# Reshaping a nanobody against the C2 domain of human synaptotagmin-15B

The nanobody covers a patch of β-sheet and the edge of an adjoining loop on the C2 domain of human synaptotagmin-15B. This surface mixes hydrophobic side chains and a histidine with charged groups, most of them acidic.

Target sequence: CLGRLWFSVEYEQEAERLLVGLIKAQHLQAPSETCSPLVKLYLLPDERRFLQSKTKRKTSNPQFDEHFIFQVSSKTITQRVLKFSVYHVDRQRKHQLLGQVLFPLKNETLVGDCRRVI

Starting nanobody: QVQLQESGGGLVQAGDSLRLSCTTSGSTSRILVIGWFRQAPGEEREFGASISRFGITHYADSVKGRFTISRDNAKNTVYLQMNSLKAEDTAVYYCAATEGIDPPKISGYAYWGQGTQVTVSS

Structure prediction before any mutation:
């Protein structure tokens, strides 16, 4: 099974804030052990700064229920891409990438639930 | 400024249900989370439940399964449905609002209502 990620986004025009709700993931698969996922969020093209979820221990179906805020100008928001990078934290505490979701912010209605295949 | 007004408190019997309401007004565009906290006599104010503008909910373990938080955006109102009430649920219930992202953390809430008393008799 391919993994799935549920999230919500909203752009607050006046405050110039991108609000992201990271809800849950399902059917994550780690290569050799029980999955312990976390998610890093990037607002591309910036690949250096990111926001990170808590690690969910030993589950392929994590319920995150976390919120994130990016400050981003209304003049540039449509040029940005929200990236979710989903990792497994292995027993050596190294992050193994499980999948990514790219969500372009151009011309989309940024309200409600979003579901994407990893 | 954000104003919060609680309503719906009262005296009920153990096992009963009660629904609290929190109506918000003012400059609410930056509010991410509305939460319910409660304070029993002689105790510190503690987290009960919260709901974000995305509908993401959090519950304290002591109320999980018995309380349900919901919102009606058209009415700018957040509801706390309290079922299977116990004597230990007796407290003043406060509605609060935060721009922050950590809903159980009381220090993140900048706006508070005046509170509504809930008393559960045996």
């Amino acid at each position: 099974c391919l993994g799935r990620l549920w999230f919500s986004v909203e752009y607050e025009q006046e405050a110039e804030r991108l609000l992201v709700g990271l809800i849950k993931a399902q059917h994550l698969q780690a290569p050799s052990e029980t999955c312990s996922p976390l998610v890093k969020l990037y607002l591309l093209p910036d690949e250096r700064r990111f926001l990170q979820s808590k690690t969910k221990r030993k589950t392929s179906n994590p319920q995150f229920d976390e919120h994130f805020i990016f400050q981003v100008s209304s003049k540039t928001i449509t040029q940005r891409v929200l990236k979710f990078s989903v990792y497994h934290v292995d027993r050596q505490r190294k992050h193994q990438l499980l999948g990514q979701v790219l969500f372009p912010l151009k011309n989309e209605t940024l309200v409600g639930d979003c579901r994407r295949v990893i | 400024q954000v104003q919060l007004q609680e309503s719906g408190g009262g005296l009920v019997q153990a096992g009963d249900s009660l629904r609290l309401s929190c109506t918000t007004s003012g400059s609410t565009s930056r509010i991410l989370v509305i939460g319910w906290f409660r304070q029993a006599p002689g105790e510190e104010r503690e987290f009960g439940a919260s709901i974000s503008r995305f509908g993401i909910t959090h519950y304290a373990d002591s109320v999980k399964g018995r309380f349900t938080i919901s919102r009606d955006n058209a009415k700018n109102t957040v509801y706390l449905q309290m079922n299977s009430l116990k004597a230990e649920d007796t407290a003043v219930y406060y509605c609060a609002a935060t721009e922050g992202i950590d809903p159980p953390k009381i220090s993140g809430y900048a706006y508070w209502g005046q509170g509504t008393q809930v008393t559960v008799s045996s």

Residues are numbered sequentially along each chain, without an antibody numbering scheme. All structures and outcomes here are computed rather than measured, so real binding may differ. Each variant changes one binder residue in the best design so far and is compared with that design.

## 1. p.Ser52Asp

Problem: What happens when a small CDR2 serine becomes aspartate?

Solution: The change is predicted to be severely damaging and is dropped. Ser52 lies against target His67 and hydrogen-bonds to it, whereas with aspartate the nanobody cannot be placed reliably. A larger, charged group probably fits poorly where the hydroxyl sat.

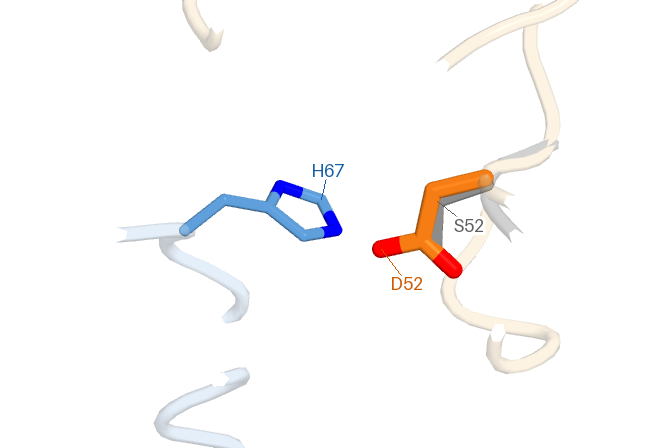
p.Ser52Asp is overlaid on the earlier pose, with the old side chain gray, the new one orange and target His67 blue. Throughout, dashed lines are the polar contacts of just the one model drawn; a bond that most other predictions lack is treated as absent in the text.

## 2. p.Gly55Asp

Problem: How does aspartate fare in place of the CDR2 glycine?

Solution: It is predicted to be advantageous, and Asp55 is carried forward. Neither residue contacts the target consistently, so contacts do not explain the gain. Replacing a flexible glycine may steady the loop.

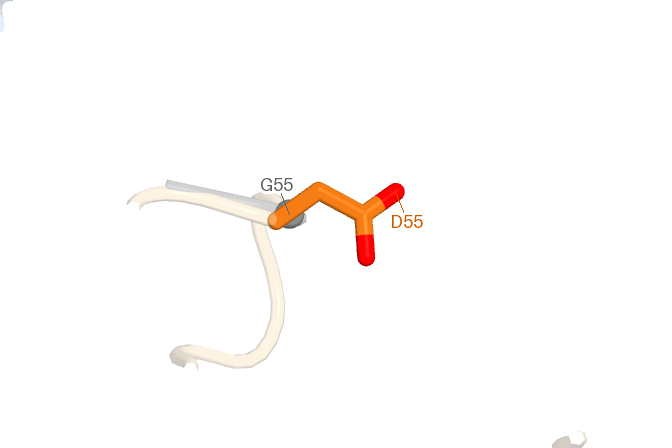
p.Gly55Asp is shown with no target residue near enough to draw.

## 3. p.Glu99Tyr

Problem: What follows from exchanging a CDR3 acid for an aromatic ring?

Solution: Tyrosine is predicted to be highly damaging, so Glu99 stays. Both residues only graze target Arg17 and Ile69, leaving the cause unclear. Losing a negative charge near the arginine could contribute.

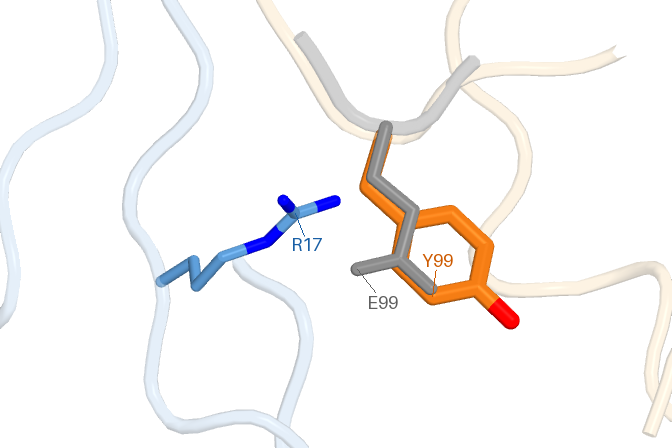
p.Glu99Tyr appears beside target Arg17.

## 4. p.Arg53Lys

Problem: How does lysine compare with arginine in CDR2?

Solution: The swap is predicted to be tolerated, with no clear gain, and Arg53 is retained. Lysine keeps the salt bridges to target Glu10 and Glu12 and the contact with Leu19, and also rests against Glu10. Elsewhere, binder Arg30 loses its contact with target Ala15 and its backbone hydrogen bond to target Arg17. Positive charge seems to be the main requirement at position 53.

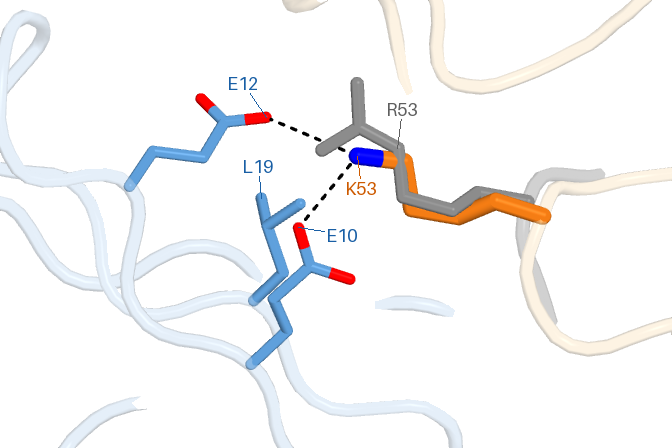
p.Arg53Lys is drawn with target Glu10, Glu12 and Leu19.

## 5. p.Leu32Gly

Problem: What is the effect of glycine at this CDR1 position?

Solution: The effect is predicted to be severely damaging, and leucine remains. Leu32 leans on target His67, and without its side chain no dependable binding arrangement emerges. Nonpolar cover for the histidine appears important.

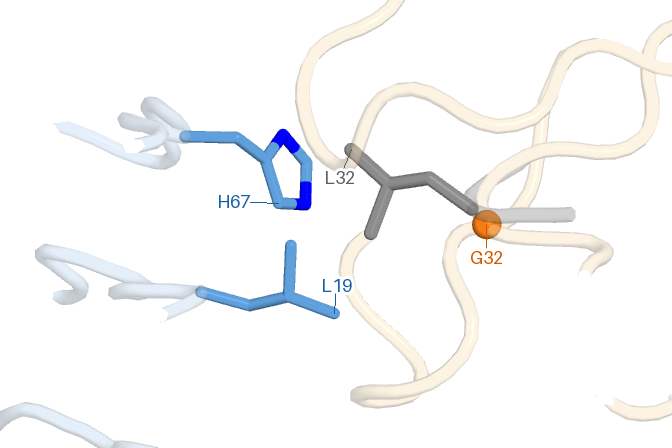
p.Leu32Gly is superimposed on the earlier pose near target Leu19 and His67.

## 6. p.Pro103Gly

Problem: How does the design respond when a CDR3 proline becomes glycine?

Solution: This variant is predicted to be damaging and is set aside. Neither residue has a lasting target contact. Elsewhere, the backbone of binder Glu99 gains a hydrogen bond to target Arg17, but binder Leu32 and His58 lose their packing against target His67 and Asp65, respectively. Proline's rigidity may support the interface indirectly.

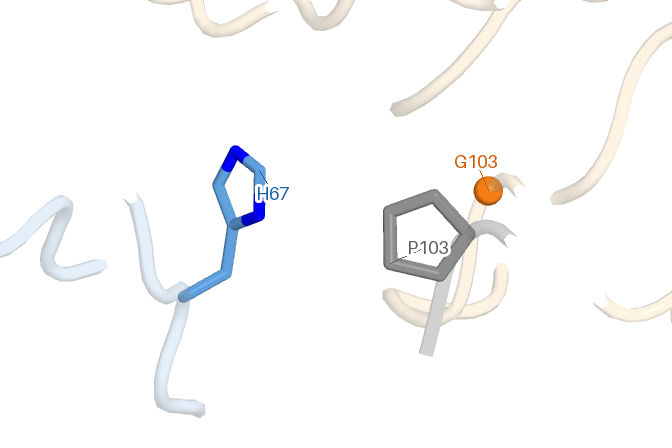
p.Pro103Gly is shown with target His67.

## 7. p.Phe54Ile

Problem: What happens when a branched hydrophobic side chain replaces the CDR2 phenylalanine?

Solution: Isoleucine is predicted to be strongly damaging, so Phe54 is kept. The ring spreads over target Ser8, Val9, Glu10, Leu19, Val20, Gly21 and His67, while the variant has no convincing placement. Target Gly21 has no side chain, which probably leaves a shallow hollow better filled by a flat ring.

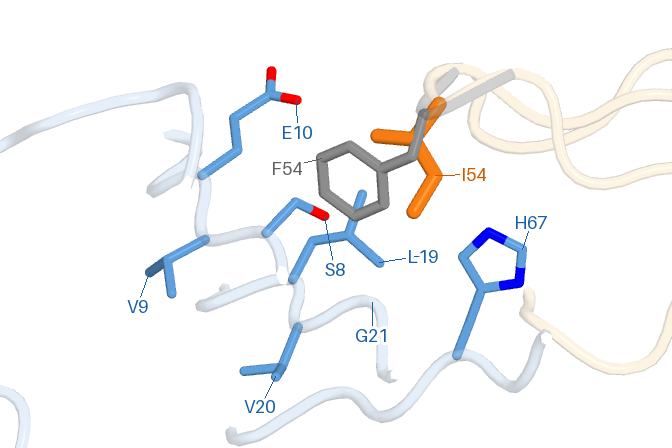
p.Phe54Ile appears among target Ser8 to Glu10, Leu19 to Gly21, and His67.

## 8. p.Asp102Glu

Problem: What does lengthening this CDR3 acid by one carbon do?

Solution: It is predicted to be damaging, and Asp102 stays. Neither acid engages the target steadily, although binder His58 loses its packing against target Asp65. Local contacts offer no explanation, and a shift in loop shape is only a possibility.

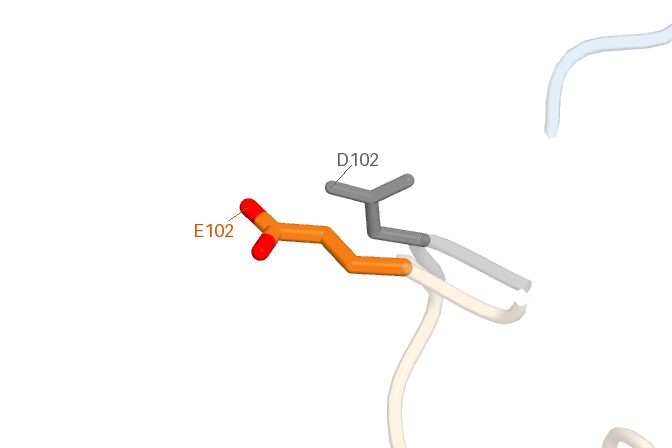
p.Asp102Glu is shown without target residues, as none lies close enough.

## 9. p.Val33Ile

Problem: What does one extra carbon do at this CDR1 position?

Solution: The change is predicted to be advantageous, and Ile33 joins Asp55 in the best design so far. Valine makes no consistent target contact, whereas isoleucine just brushes target His67. The backbone of binder Glu99 also gains a hydrogen bond to target Arg17. The added bulk may help settle the neighbouring loops.

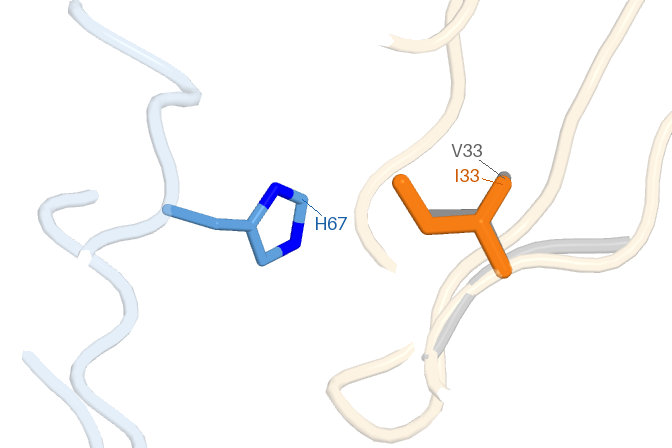
p.Val33Ile is drawn beside target His67.

## 10. p.Ile56Pro

Problem: How does proline fare in place of this CDR2 isoleucine?

Solution: Proline is predicted to be severely damaging and is not adopted. Ile56 rests against target Asp65 and His67, but the variant's position on the target becomes uncertain. Proline offers less reach and restricts the backbone, either of which could spoil the fit.

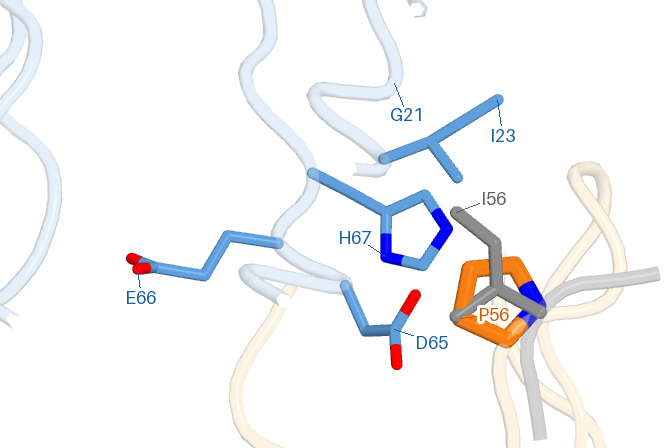
p.Ile56Pro appears with target Gly21, Ile23, Asp65, Glu66 and His67.

## 11. p.Leu32Gln

Problem: What follows when the CDR1 leucine becomes a polar residue of similar size?

Solution: The result is predicted to be highly damaging, and Leu32 stays. Leucine's contact with target His67 gives way to a complex that cannot be modelled reliably. Together with the glycine variant, this suggests that the position needs hydrophobic character as well as bulk.

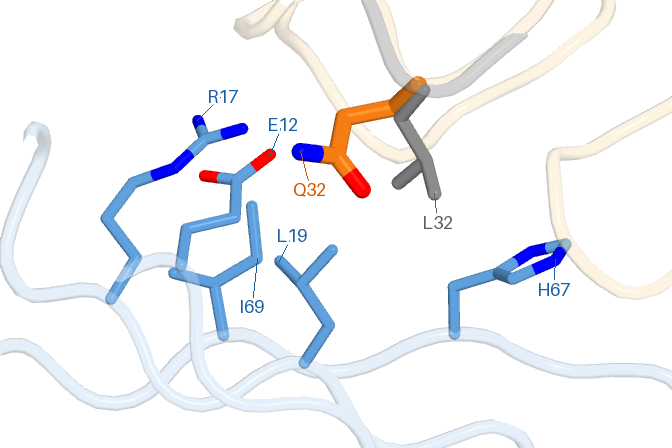
p.Leu32Gln is overlaid on the earlier pose with target Glu12, Arg17, Leu19, His67 and Ile69.

## 12. p.Leu32Trp

Problem: How does tryptophan perform at the same position?

Solution: It is predicted to be damaging, though less so than glycine or glutamine, and is dropped. Tryptophan keeps the contact with target His67 and adds target Leu19, but binder Arg30 loses its backbone hydrogen bond to target Arg17. The large indole may displace the surrounding loop.

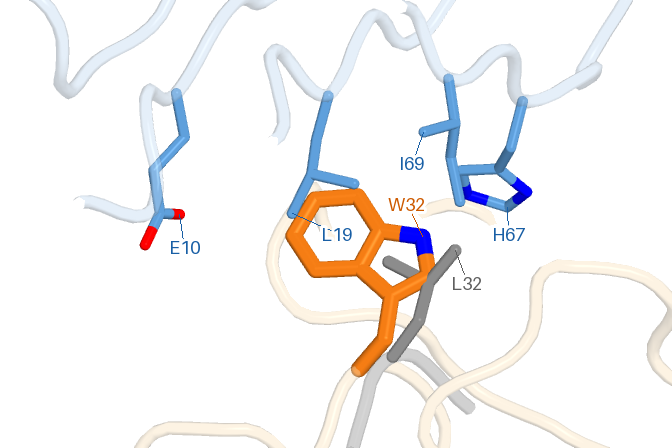
p.Leu32Trp is shown with target Glu10, Leu19, His67 and Ile69.

## 13. p.Ile101Met

Problem: What happens when this CDR3 isoleucine becomes methionine?

Solution: Methionine is predicted to be strongly damaging, so Ile101 remains. It preserves isoleucine's contacts with target His67 and Ile69 and also reaches Phe68, so the contacts do not account for the loss. The stiffer, β-branched isoleucine may hold CDR3 in a more suitable shape.

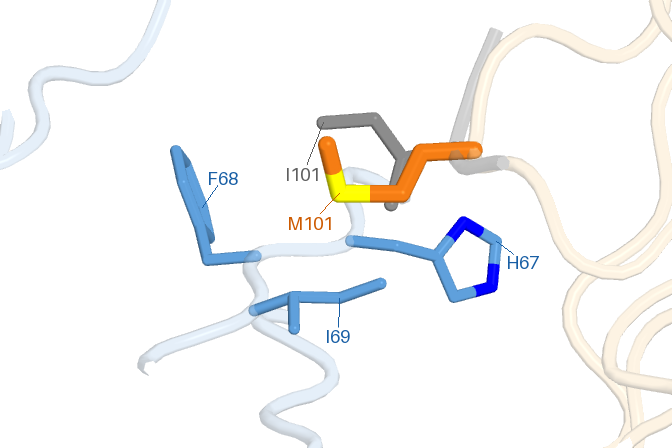
p.Ile101Met is drawn with target His67, Phe68 and Ile69.

## 14. p.Leu32Met

Problem: How does methionine compare with leucine in CDR1?

Solution: This change is predicted to be tolerated, leaving the best design so far as it is. Methionine extends the contact from target His67 to Leu19 and Ile69. Binder Arg30 gains a backbone hydrogen bond to target Glu12 and no longer sits near the like-charged target Arg17, but binder Arg53 loses its salt bridge to Glu12. These gains and losses may cancel.

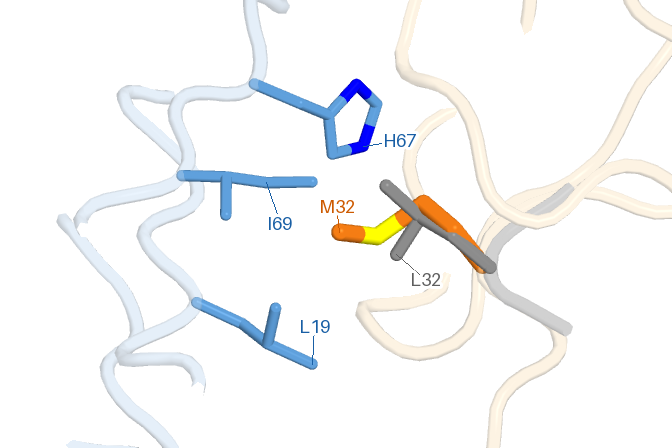
p.Leu32Met appears beside target Leu19, His67 and Ile69.

## 15. p.Ile56Tyr

Problem: What does an aromatic side chain do at this CDR2 position?

Solution: Tyrosine is predicted to be severely damaging and is discarded. Isoleucine fits against target Asp65 and His67, whereas tyrosine leaves the nanobody without a well-defined placement. The space is probably too confined for the ring.

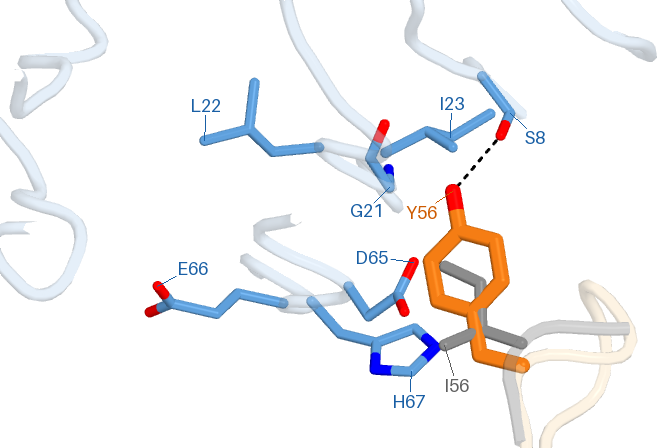
p.Ile56Tyr is shown with target Ser8, Gly21 to Ile23, and Asp65 to His67.

## 16. p.Leu32Phe

Problem: How does phenylalanine fare in place of the CDR1 leucine?

Solution: Phenylalanine is predicted to be advantageous and is carried forward. It covers target Leu19 in addition to His67. Binder Ile101 now reaches target Phe68, and binder Arg30 is no longer close to the positive target Arg17. Since tryptophan and methionine also reach Leu19, that contact alone is not enough. A phenyl ring probably fills the space with less disturbance to its neighbours.

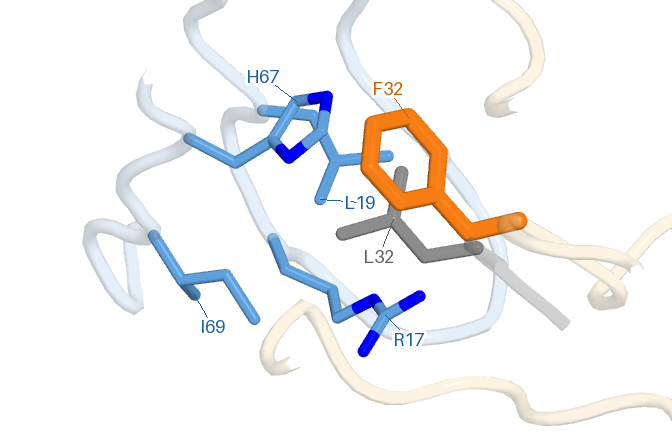
p.Leu32Phe is drawn with target Arg17, Leu19, His67 and Ile69.

## 17. p.Ile33Val

Problem: With binder Phe32 in place, what happens if its neighbour returns to valine?

Solution: The reversal is predicted to be damaging, so Ile33 stays. Its light touch on target His67 disappears with valine. This agrees with variant 9: isoleucine is favored beside either leucine or phenylalanine.

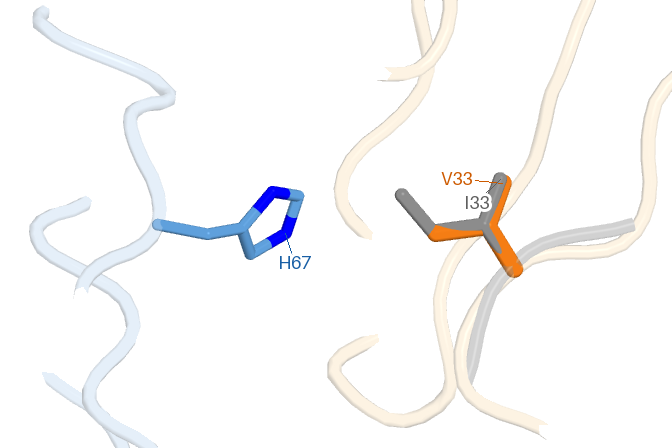
p.Ile33Val appears next to target His67.

## 18. p.Ile56Arg

Problem: How does the design respond to a positive charge at this CDR2 position?

Solution: Arginine is predicted to be highly damaging, and Ile56 is retained. Isoleucine here nestles among target Gly21, Ile23, Asp65 and His67, while the variant yields no trustworthy complex. Despite the nearby acid, the proline, tyrosine and arginine results all suggest a site suited to isoleucine's compact, nonpolar shape.

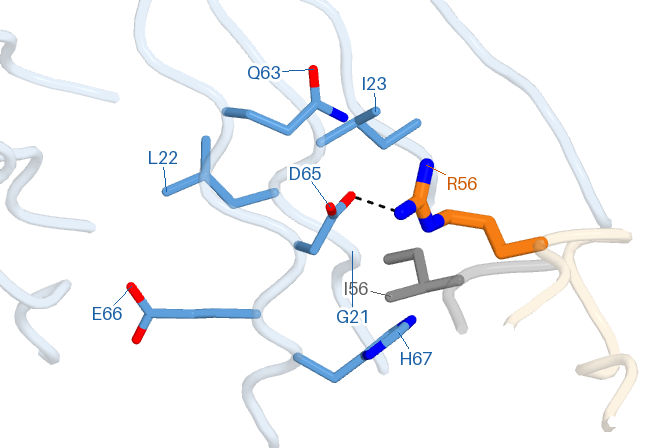
p.Ile56Arg is shown with target Gly21 to Ile23, Gln63, and Asp65 to His67.

## 19. p.Arg53Pro

Problem: What is the effect of exchanging the CDR2 arginine for proline?

Solution: The exchange is predicted to be severely damaging and is rejected. Arg53 lies against target Glu10 and forms salt bridges with Glu10 and Glu12, but with proline the binding arrangement is uncertain. Because lysine is tolerated, lost charge is a likely cause, although backbone strain could also matter.

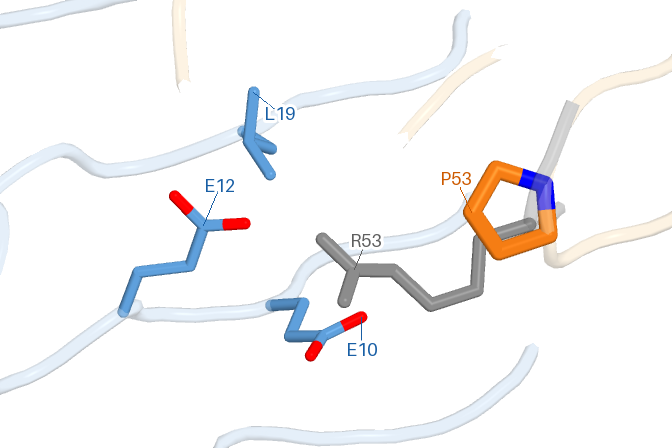
p.Arg53Pro is superimposed on the earlier pose with target Glu10, Glu12 and Leu19.

## The best design overall

The best design carries p.Leu32Phe/p.Val33Ile/p.Gly55Asp. Together these changes are predicted to be strongly advantageous over the start, and the interface is modelled with confidence.

Final nanobody: QVQLQESGGGLVQAGDSLRLSCTTSGSTSRIFIIGWFRQAPGEEREFGASISRFDITHYADSVKGRFTISRDNAKNTVYLQMNSLKAEDTAVYYCAATEGIDPPKISGYAYWGQGTQVTVSS

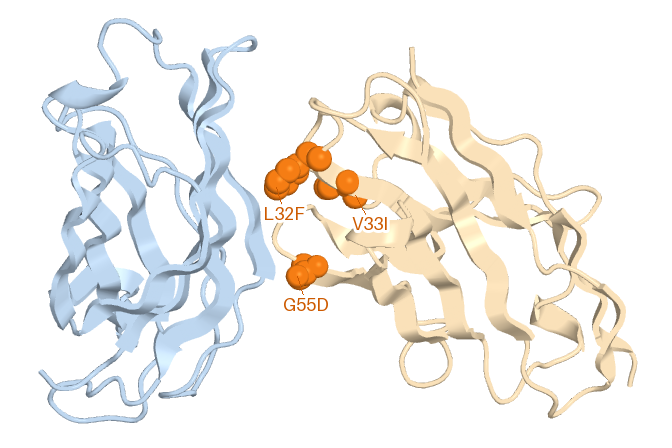
The whole final complex is shown with the target pale blue, the binder pale orange and the side chains that differ from the start as orange spheres.

## What this target wants from a binder

The predictions favor a binder that surrounds target His67 with closely fitting side chains. Binder Ser52 supplies a small hydrogen-bonding group, while Phe32, Ile56 and Ile101 provide nonpolar cover. Position 32 does best with phenylalanine and accepts leucine or methionine. Isoleucine is preferred among the residues tried at 33, 56 and 101.

Beside this cluster, the predictions favor a flat aromatic ring at binder position 54, over the sheet around target Gly21, and a positive side chain at 53, facing target Glu10 and Glu12. Binder His58 hydrogen-bonds to the backbone of target Asp65, and the backbone of binder Glu99 to target Arg17. Binder Asp55, Asp102 and Pro103 are also preferred, despite making no steady contact.

The changes to avoid, on these predictions, are aspartate at 52, proline at 53 or 56, isoleucine at 54, tyrosine or arginine at 56, tyrosine at 99, and glycine or glutamine at 32. Touching more of the target is no guarantee of improvement: binder Trp32 and Met101 both extend their contacts, yet both are predicted to be damaging.